The target was a UPF0033 domain-containing protein from Alphaproteobacteria.

Target sequence: MNTVHVVDARGMRCPWPALRAAKAMRAHNEVLILADDPIAPGELEALASRRGWQYMTVDDSRGPAFMLVSGQIPQ

Starting minibinder sequence: SAERRRLARRYRRLAESGSSRNARKLGRVLLYAILLIEDLELAKFFASLTIRRAASYRSAADLSDWLNSVERQFRIEFPAFFQ

Here is the predicted structure of the unmutated complex.
């Protein structure tokens, strides 16, 4: 069972949530990002679009949360 | 690597010769991104987000505070470079 890797970027302003998410995606196929900067959803969606990843908002008790999903096979 | 060197030269020039204090701070932050972020495409993406966010500020003081926070976070993320 693959566990979803969590990136906690709450309290960080753009562009750091996107950088943290992108670094995590180098090692993980599914990453949940917690981010509360109002600009972060648009920047995470832009990141996903550039990389060909799926982007979706998800319900999470910790606050605004976003899932990125890659089709890349880890080397 | 040639592209990384060209971008670094461009941002170093902004950091040294920018027309305002905030322009020089922006140049320095962009230079750190190009030098320190291992993946060049990610470094360029980070730089583009930084430029876009910088352009959204209307207050020089708010932009300055944000740029200071970005530089401080680089020191946290890449401590060996700042030793």
């Amino acid at each position: 069972m693959n566990t979803v890797h969590v990136v906690d970027a709450r309290g960080m302003r753009c562009p750091w949530p996107a950088l943290r998410a992108a670094k995590a995606m180098r090692a993980h196929n599914e990453v949940l990002i917690l981010a509360d900067d109002p600009i972060a959803p648009g920047e995470l969606e832009a990141l996903a679009s550039r990389r060909g990843w799926q982007y979706m908002t998800v319900d999470d008790s910790r606050g605004p949360a976003f899932m990125l999903v890659s089709g890349q096979i880890p080397q | 690597s040639a592209e990384r060197r060209r971008l670094a030269r461009r941002y170093r020039r902004l950091a040294e010769s920018g027309s305002s204090r905030n322009a020089r701070k922006l140049g320095r932050v962009l230079l750190y991104a190009i030098l320190l972020i291992e993946d060049l495409e990610l470094a360029k993406f980070f730089a583009s987000l930084t430029i876009r966010r910088a352009a959204s500020y209307r207050s020089a003081a708010d932009l300055s505070d944000w740029l200071n926070s970005v530089e401080r976070q680089f020191r946290i993320e890449f401590p060996a470079f700042f030793q």

All structures and effects on binding were predicted by computation rather than measured.

The variant combining E38Q and R53W was predicted to be a weaker binder than the starting design. In a binder loop, Glu38 had formed a salt bridge with target Arg26, which Gln38 only grazed. In helix 3, Trp53 kept the contact with target Ile39 and added Cys14, but lost the arginine's salt bridge to Asp37 along with its like-charge approach to Arg13. Either change could have caused the decline.

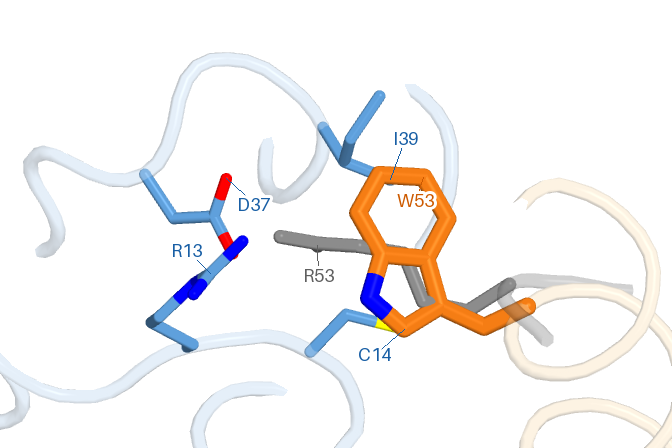
R53W is shown with the old side chain in gray, the new one in orange, and target Arg13, Cys14, Asp37 and Ile39 in blue. Throughout, dashed lines are the polar contacts of just the one model drawn; only those that persist from model to model count as bonds in the text.

Introducing F45W into the binder lowered its predicted affinity. Phe45, in helix 3, had rested against Ala46, Leu47 and Arg50 of a target helix. Tryptophan exchanged Ala46 for target Ala18, and binder Trp66 lost its hydrogen bond to the backbone of target Cys14. The larger ring may have shifted how the binder sat.

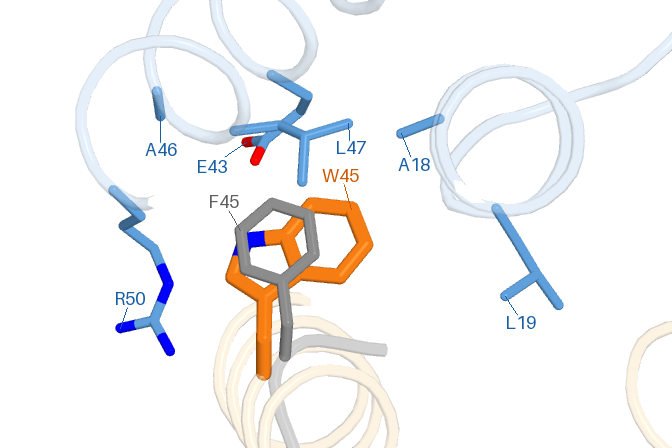
F45W is shown among target Ala18, Ala46, Leu47 and Arg50.

The F74L variant was expected to bind less avidly than the running best. Both side chains touched target Trp16 from helix 4, but with leucine, binder Trp66 and Arg53 no longer lay against target Arg13. A flat aromatic ring probably suited the Trp16 indole better than a smaller, branched side chain.

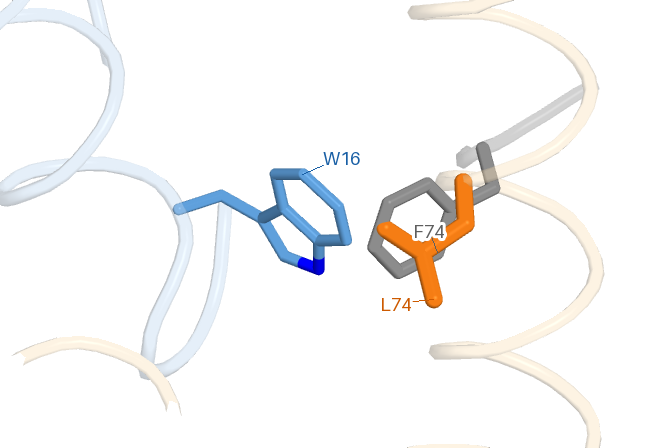
F74L is shown beside target Trp16.

E38F was evaluated next, and its predicted effect on binding was neutral. The binder loop traded its salt bridge with target Arg26 for packing against Lys23 and Arg26, whose long aliphatic stems can support a ring. Binder Trp66 also lost contact with target Arg13. Gains and losses apparently balanced, and the starting design was retained.

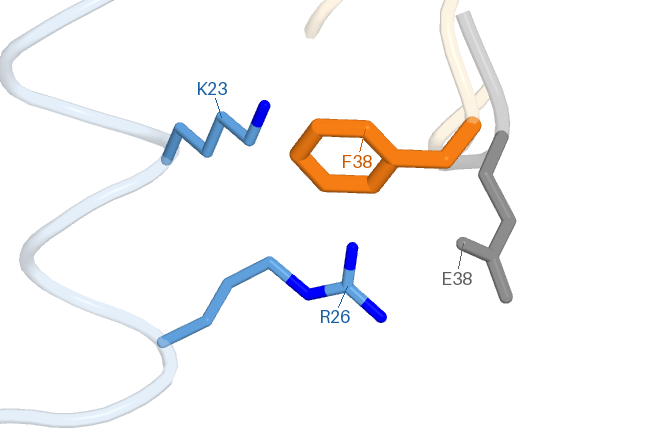
E38F is shown with target Lys23 and Arg26.

Set against the running best, the Q73S variant was modelled as a weaker binder. Gln73, in helix 4, had lain against target Met12 and Trp16. Serine may have been too short to cover this surface, but the variant could not be placed reliably on the target, so its contacts remained uncertain.

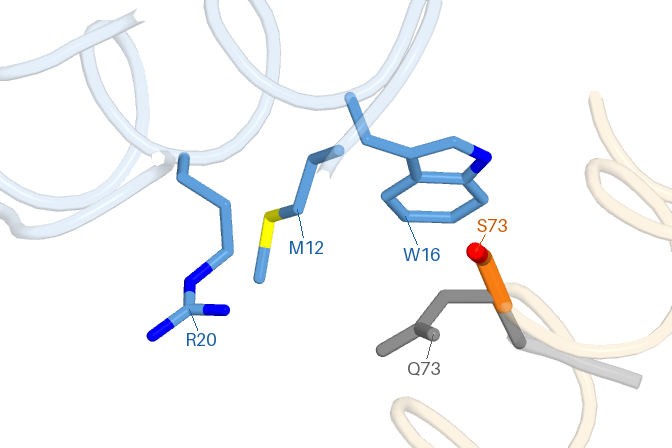
Q73S is shown with target Met12, Trp16 and Arg20.

Introducing R53V and V70F together reduced the computed affinity. Binder Val53 touched target Cys14 but gave up the arginine's contacts with Asp37 and Ile39. In helix 4, Phe70 reached target Pro15 as well as Trp16. Binder Leu49 gained target Cys14, while binder Trp66 lost target Arg13. The added nonpolar contacts apparently did not offset the losses, although neither change was tested alone.

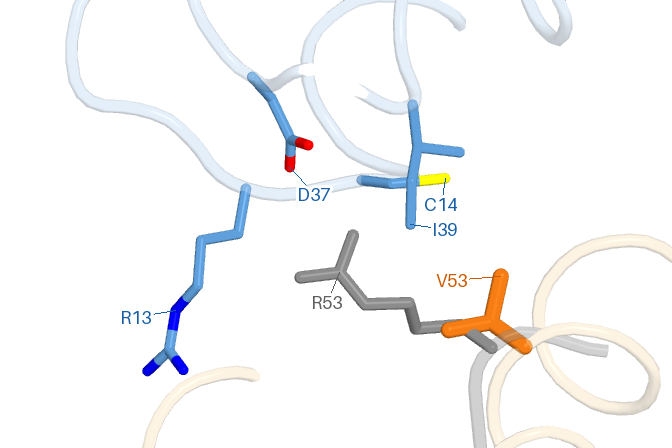
R53V is shown with target Arg13, Cys14, Asp37 and Ile39.

The Q73V variant was predicted to bind less tightly than the running best. Valine still touched target Trp16 but did not reach Met12. Binder Glu77 lost its packing on Trp16, and binder Trp66 and Arg53 no longer neighbored target Arg13. Together with the serine result, this suggested that short side chains fitted position 73 poorly, whether polar or not.

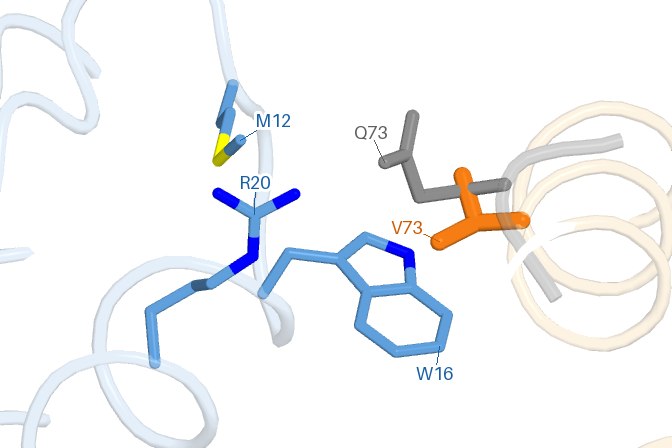
Q73V is shown near target Met12, Trp16 and Arg20.

W66Y and S69Y were evaluated together, and the prediction was strongly favorable. In helix 4, Tyr66 preserved the hydrogen bond to the backbone of target Cys14 but gave up the tryptophan's packing on Arg13. Where binder Ser69 had scarcely reached Arg13, Tyr69 hydrogen-bonded to its backbone and packed against both it and target Trp16. Tyrosine's ring and hydroxyl plausibly suited this mix of exposed backbone and large side chains, though the gain could not be divided between the changes. This variant became the running best.

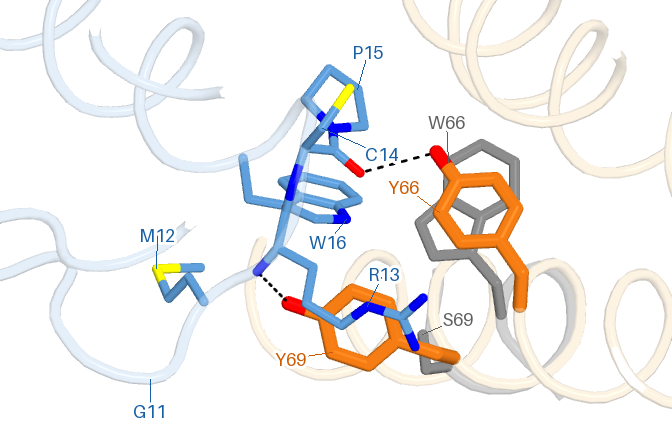
W66Y and S69Y are shown along the target segment from Gly11 to Trp16.

The F46L variant, compared with this new running best, was a stronger binder in the prediction. In helix 3, Leu46 kept the phenylalanine's contacts with target Pro15 and Leu19 and exchanged Trp16 for Ala18. Binder Ile37 and Leu42 lost target Leu19, and binder Leu49 lost target Pro15. Leucine may have fitted this nonpolar patch more easily, but the contacts alone did not explain the gain. The change was carried forward.

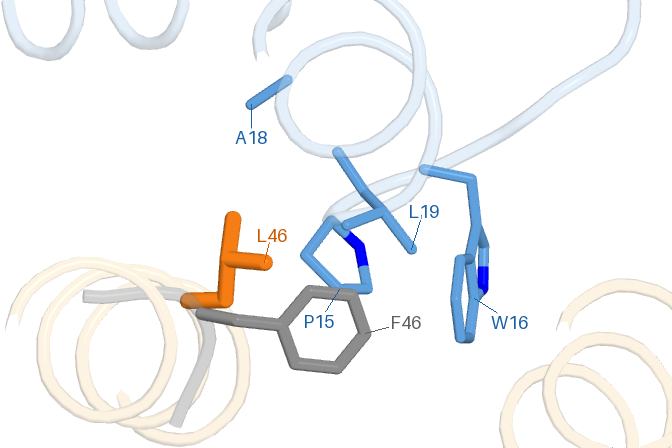
F46L is shown with target Pro15, Trp16, Ala18 and Leu19.

Introducing L42D and Y69S sharply lowered the predicted affinity. In helix 3, Asp42 replaced leucine's packing on target Ala22 with salt bridges to Arg26 and Arg51. Binder Asp39 switched from Arg51 to Arg26, and binder Phe45 and Leu46 lost target Ala46 and Ala18, respectively. Binder Ser69 kept none of the tyrosine's contacts with target Arg13 and Trp16, so packing suffered in two separate regions.

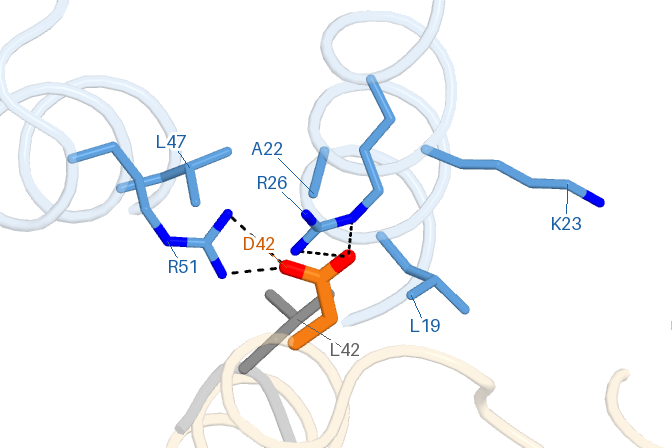
L42D, from the variant also carrying Y69S, is shown with target Ala22, Arg26 and Arg51.

With L42D alone, the binder was expected to bind less avidly than the running best. Asp42 again left target Ala22 and paired with Arg26 and Arg51. Despite some added packing elsewhere, binder Glu77 lost a salt bridge to target Lys23, and binder Arg72 approached the like-charged target Arg13. The new ion pairs may not have repaid the cost of stripping water from a carboxylate. The milder decline implied that Y69S had contributed to the preceding result.

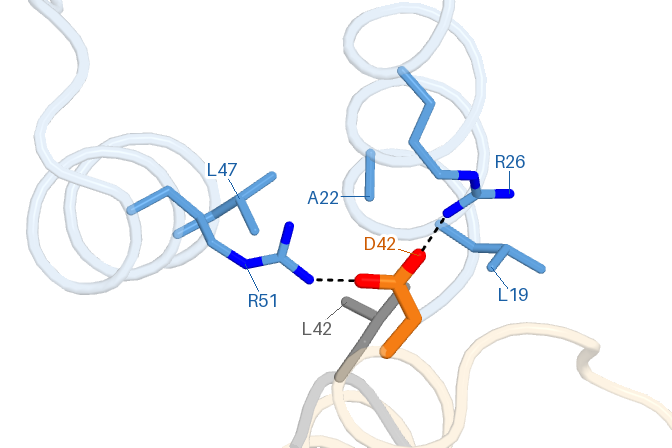
L42D is shown with target Leu19, Ala22, Arg26, Leu47 and Arg51.

R53K was assessed, and its computed effect was favorable. Binder Lys53 packed against target Cys14 and Ile39, as arginine had in the running best, but made no salt bridge to Asp37, so that bridge appeared dispensable. Binder Leu49 regained target Pro15. The slimmer lysine may have let helix 3 settle better while keeping a positive charge. This change was kept.

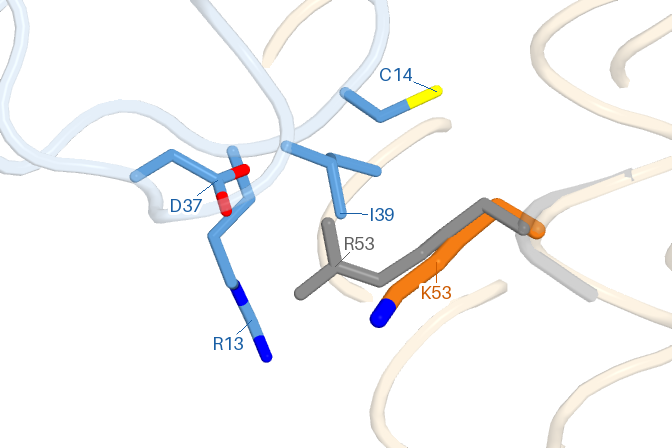
R53K is shown with target Arg13, Cys14, Asp37 and Ile39.

The variant carrying R21K and L42D was a weaker predicted binder than the updated running best. Position 21, in helix 2, made no lasting target contact with either side chain. Binder Asp42 once more traded target Ala22 for Arg26 and Arg51, while binder Phe45 and Leu46 lost their alanine contacts. L42D was therefore the likelier cause.

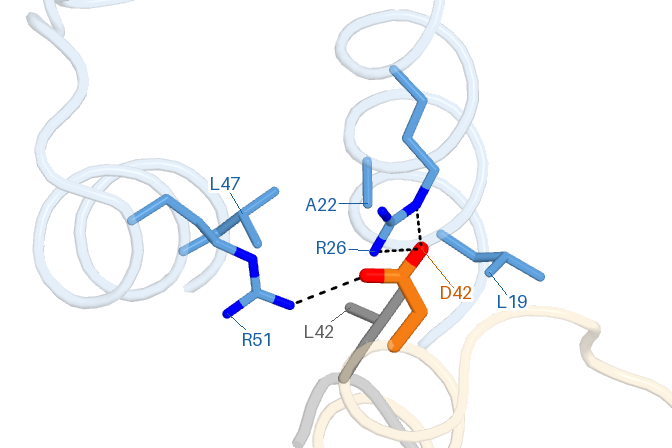
L42D, from the variant also carrying R21K, is shown with target Ala22, Arg26 and Arg51.

Introducing Y69Q decreased the modelled affinity. Glutamine hydrogen-bonded to target Arg13, as binder Tyr57 now did, but the tyrosine's backbone hydrogen bond and its packing on target Arg13 and Trp16 were gone. Polar contacts alone apparently could not replace what tyrosine supplied.

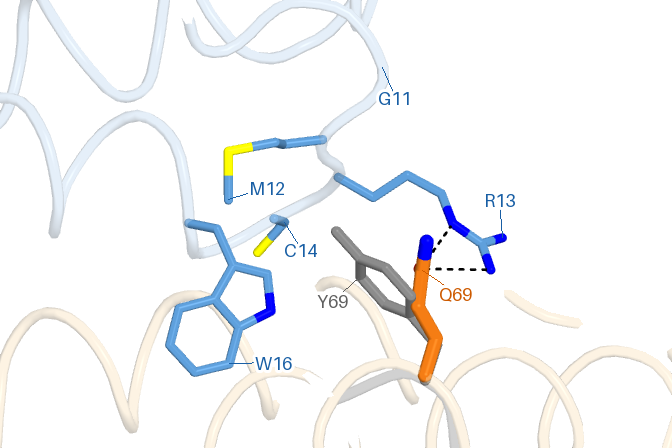
Y69Q is shown with target Arg13, Trp16 and neighboring loop residues.

The variant combining L42D and A55S was predicted to bind less avidly than the running best. Neither alanine nor serine at position 55, in helix 3, engaged the target consistently. Binder Asp42 formed the same salt bridges at the expense of target Ala22, and binder Leu46 lost target Ala18. This again suggested a preference for nonpolar packing at position 42.

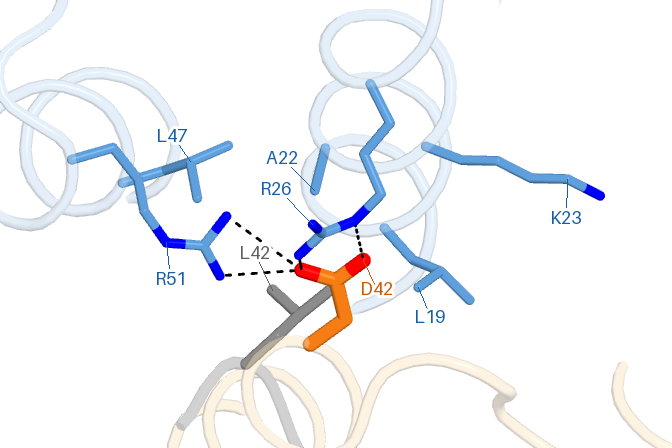
L42D, from the variant also carrying A55S, is shown with target Ala22, Arg26 and Arg51.

D65E was evaluated, and the prediction was neutral. In helix 4, Asp65 had only brushed target Arg13, whereas the longer glutamate formed a salt bridge with it. Competition from water may have left that pair with little net value. The change was not adopted.

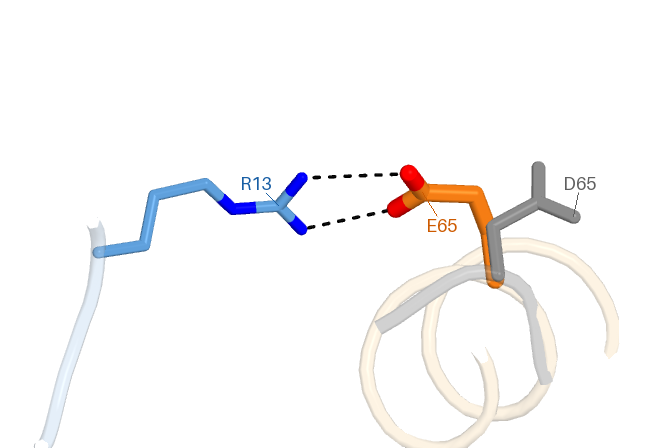
D65E is shown beside target Arg13.

The variant with D65E and Q73R, set against the running best, was computed to be a roughly equivalent binder. Binder Glu65 again paired with target Arg13, which also gained a hydrogen bond with binder Tyr57. Binder Arg73 kept target Trp16 but lost Met12 and approached the like-charged Arg20, while binder Val70 lost Trp16. Arginine's length may have made it more tolerable than serine or valine, although compensation by D65E could not be excluded. Neither change was kept.

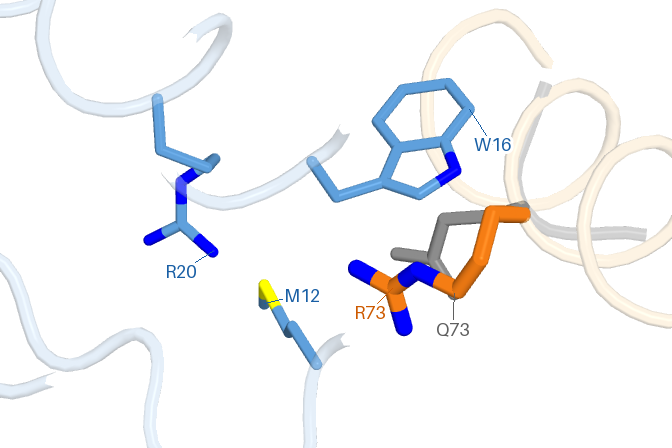
Q73R is shown with target Met12, Trp16 and Arg20.

The best design overall carried F46L, R53K, W66Y and S69Y. It was predicted to bind far better than the starting design, and its interface was modelled with confidence.

Final sequence: SAERRRLARRYRRLAESGSSRNARKLGRVLLYAILLIEDLELAKFLASLTIRKAASYRSAADLSDYLNYVERQFRIEFPAFFQ

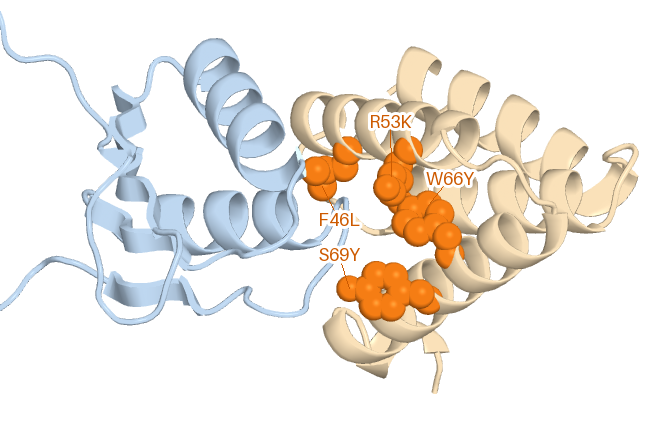
The final complex is shown with the target in pale blue, the binder in pale orange and the changed side chains as orange spheres.

Overall, the predictions favored a binder whose helix 4 surrounded target Trp16 and hydrogen-bonded to the backbone of target Arg13 and Cys14. Tyrosines at binder positions 66 and 69 supplied those bonds, and Tyr69 covered Trp16 together with Val70, a long side chain at 73, an aromatic ring at 74 and Glu77. In helix 3, they favored moderately sized nonpolar residues: Leu42 against target Ala22, Phe45 against target Ala46, Leu47 and Arg50, and Leu46 and Leu49 around target Pro15. Lysine was preferred at 53, beside target Cys14 and Ile39.

The predictions argued against aspartate at binder position 42, tryptophan at 45, short side chains at 73 and removal of the rings at 69 or 74. Salt bridges from binder Asp39 and Glu77 to target Arg51 and Lys23 were present in the final model, but additional ones brought no predicted gain at position 65 and were disfavored where they replaced packing at position 42.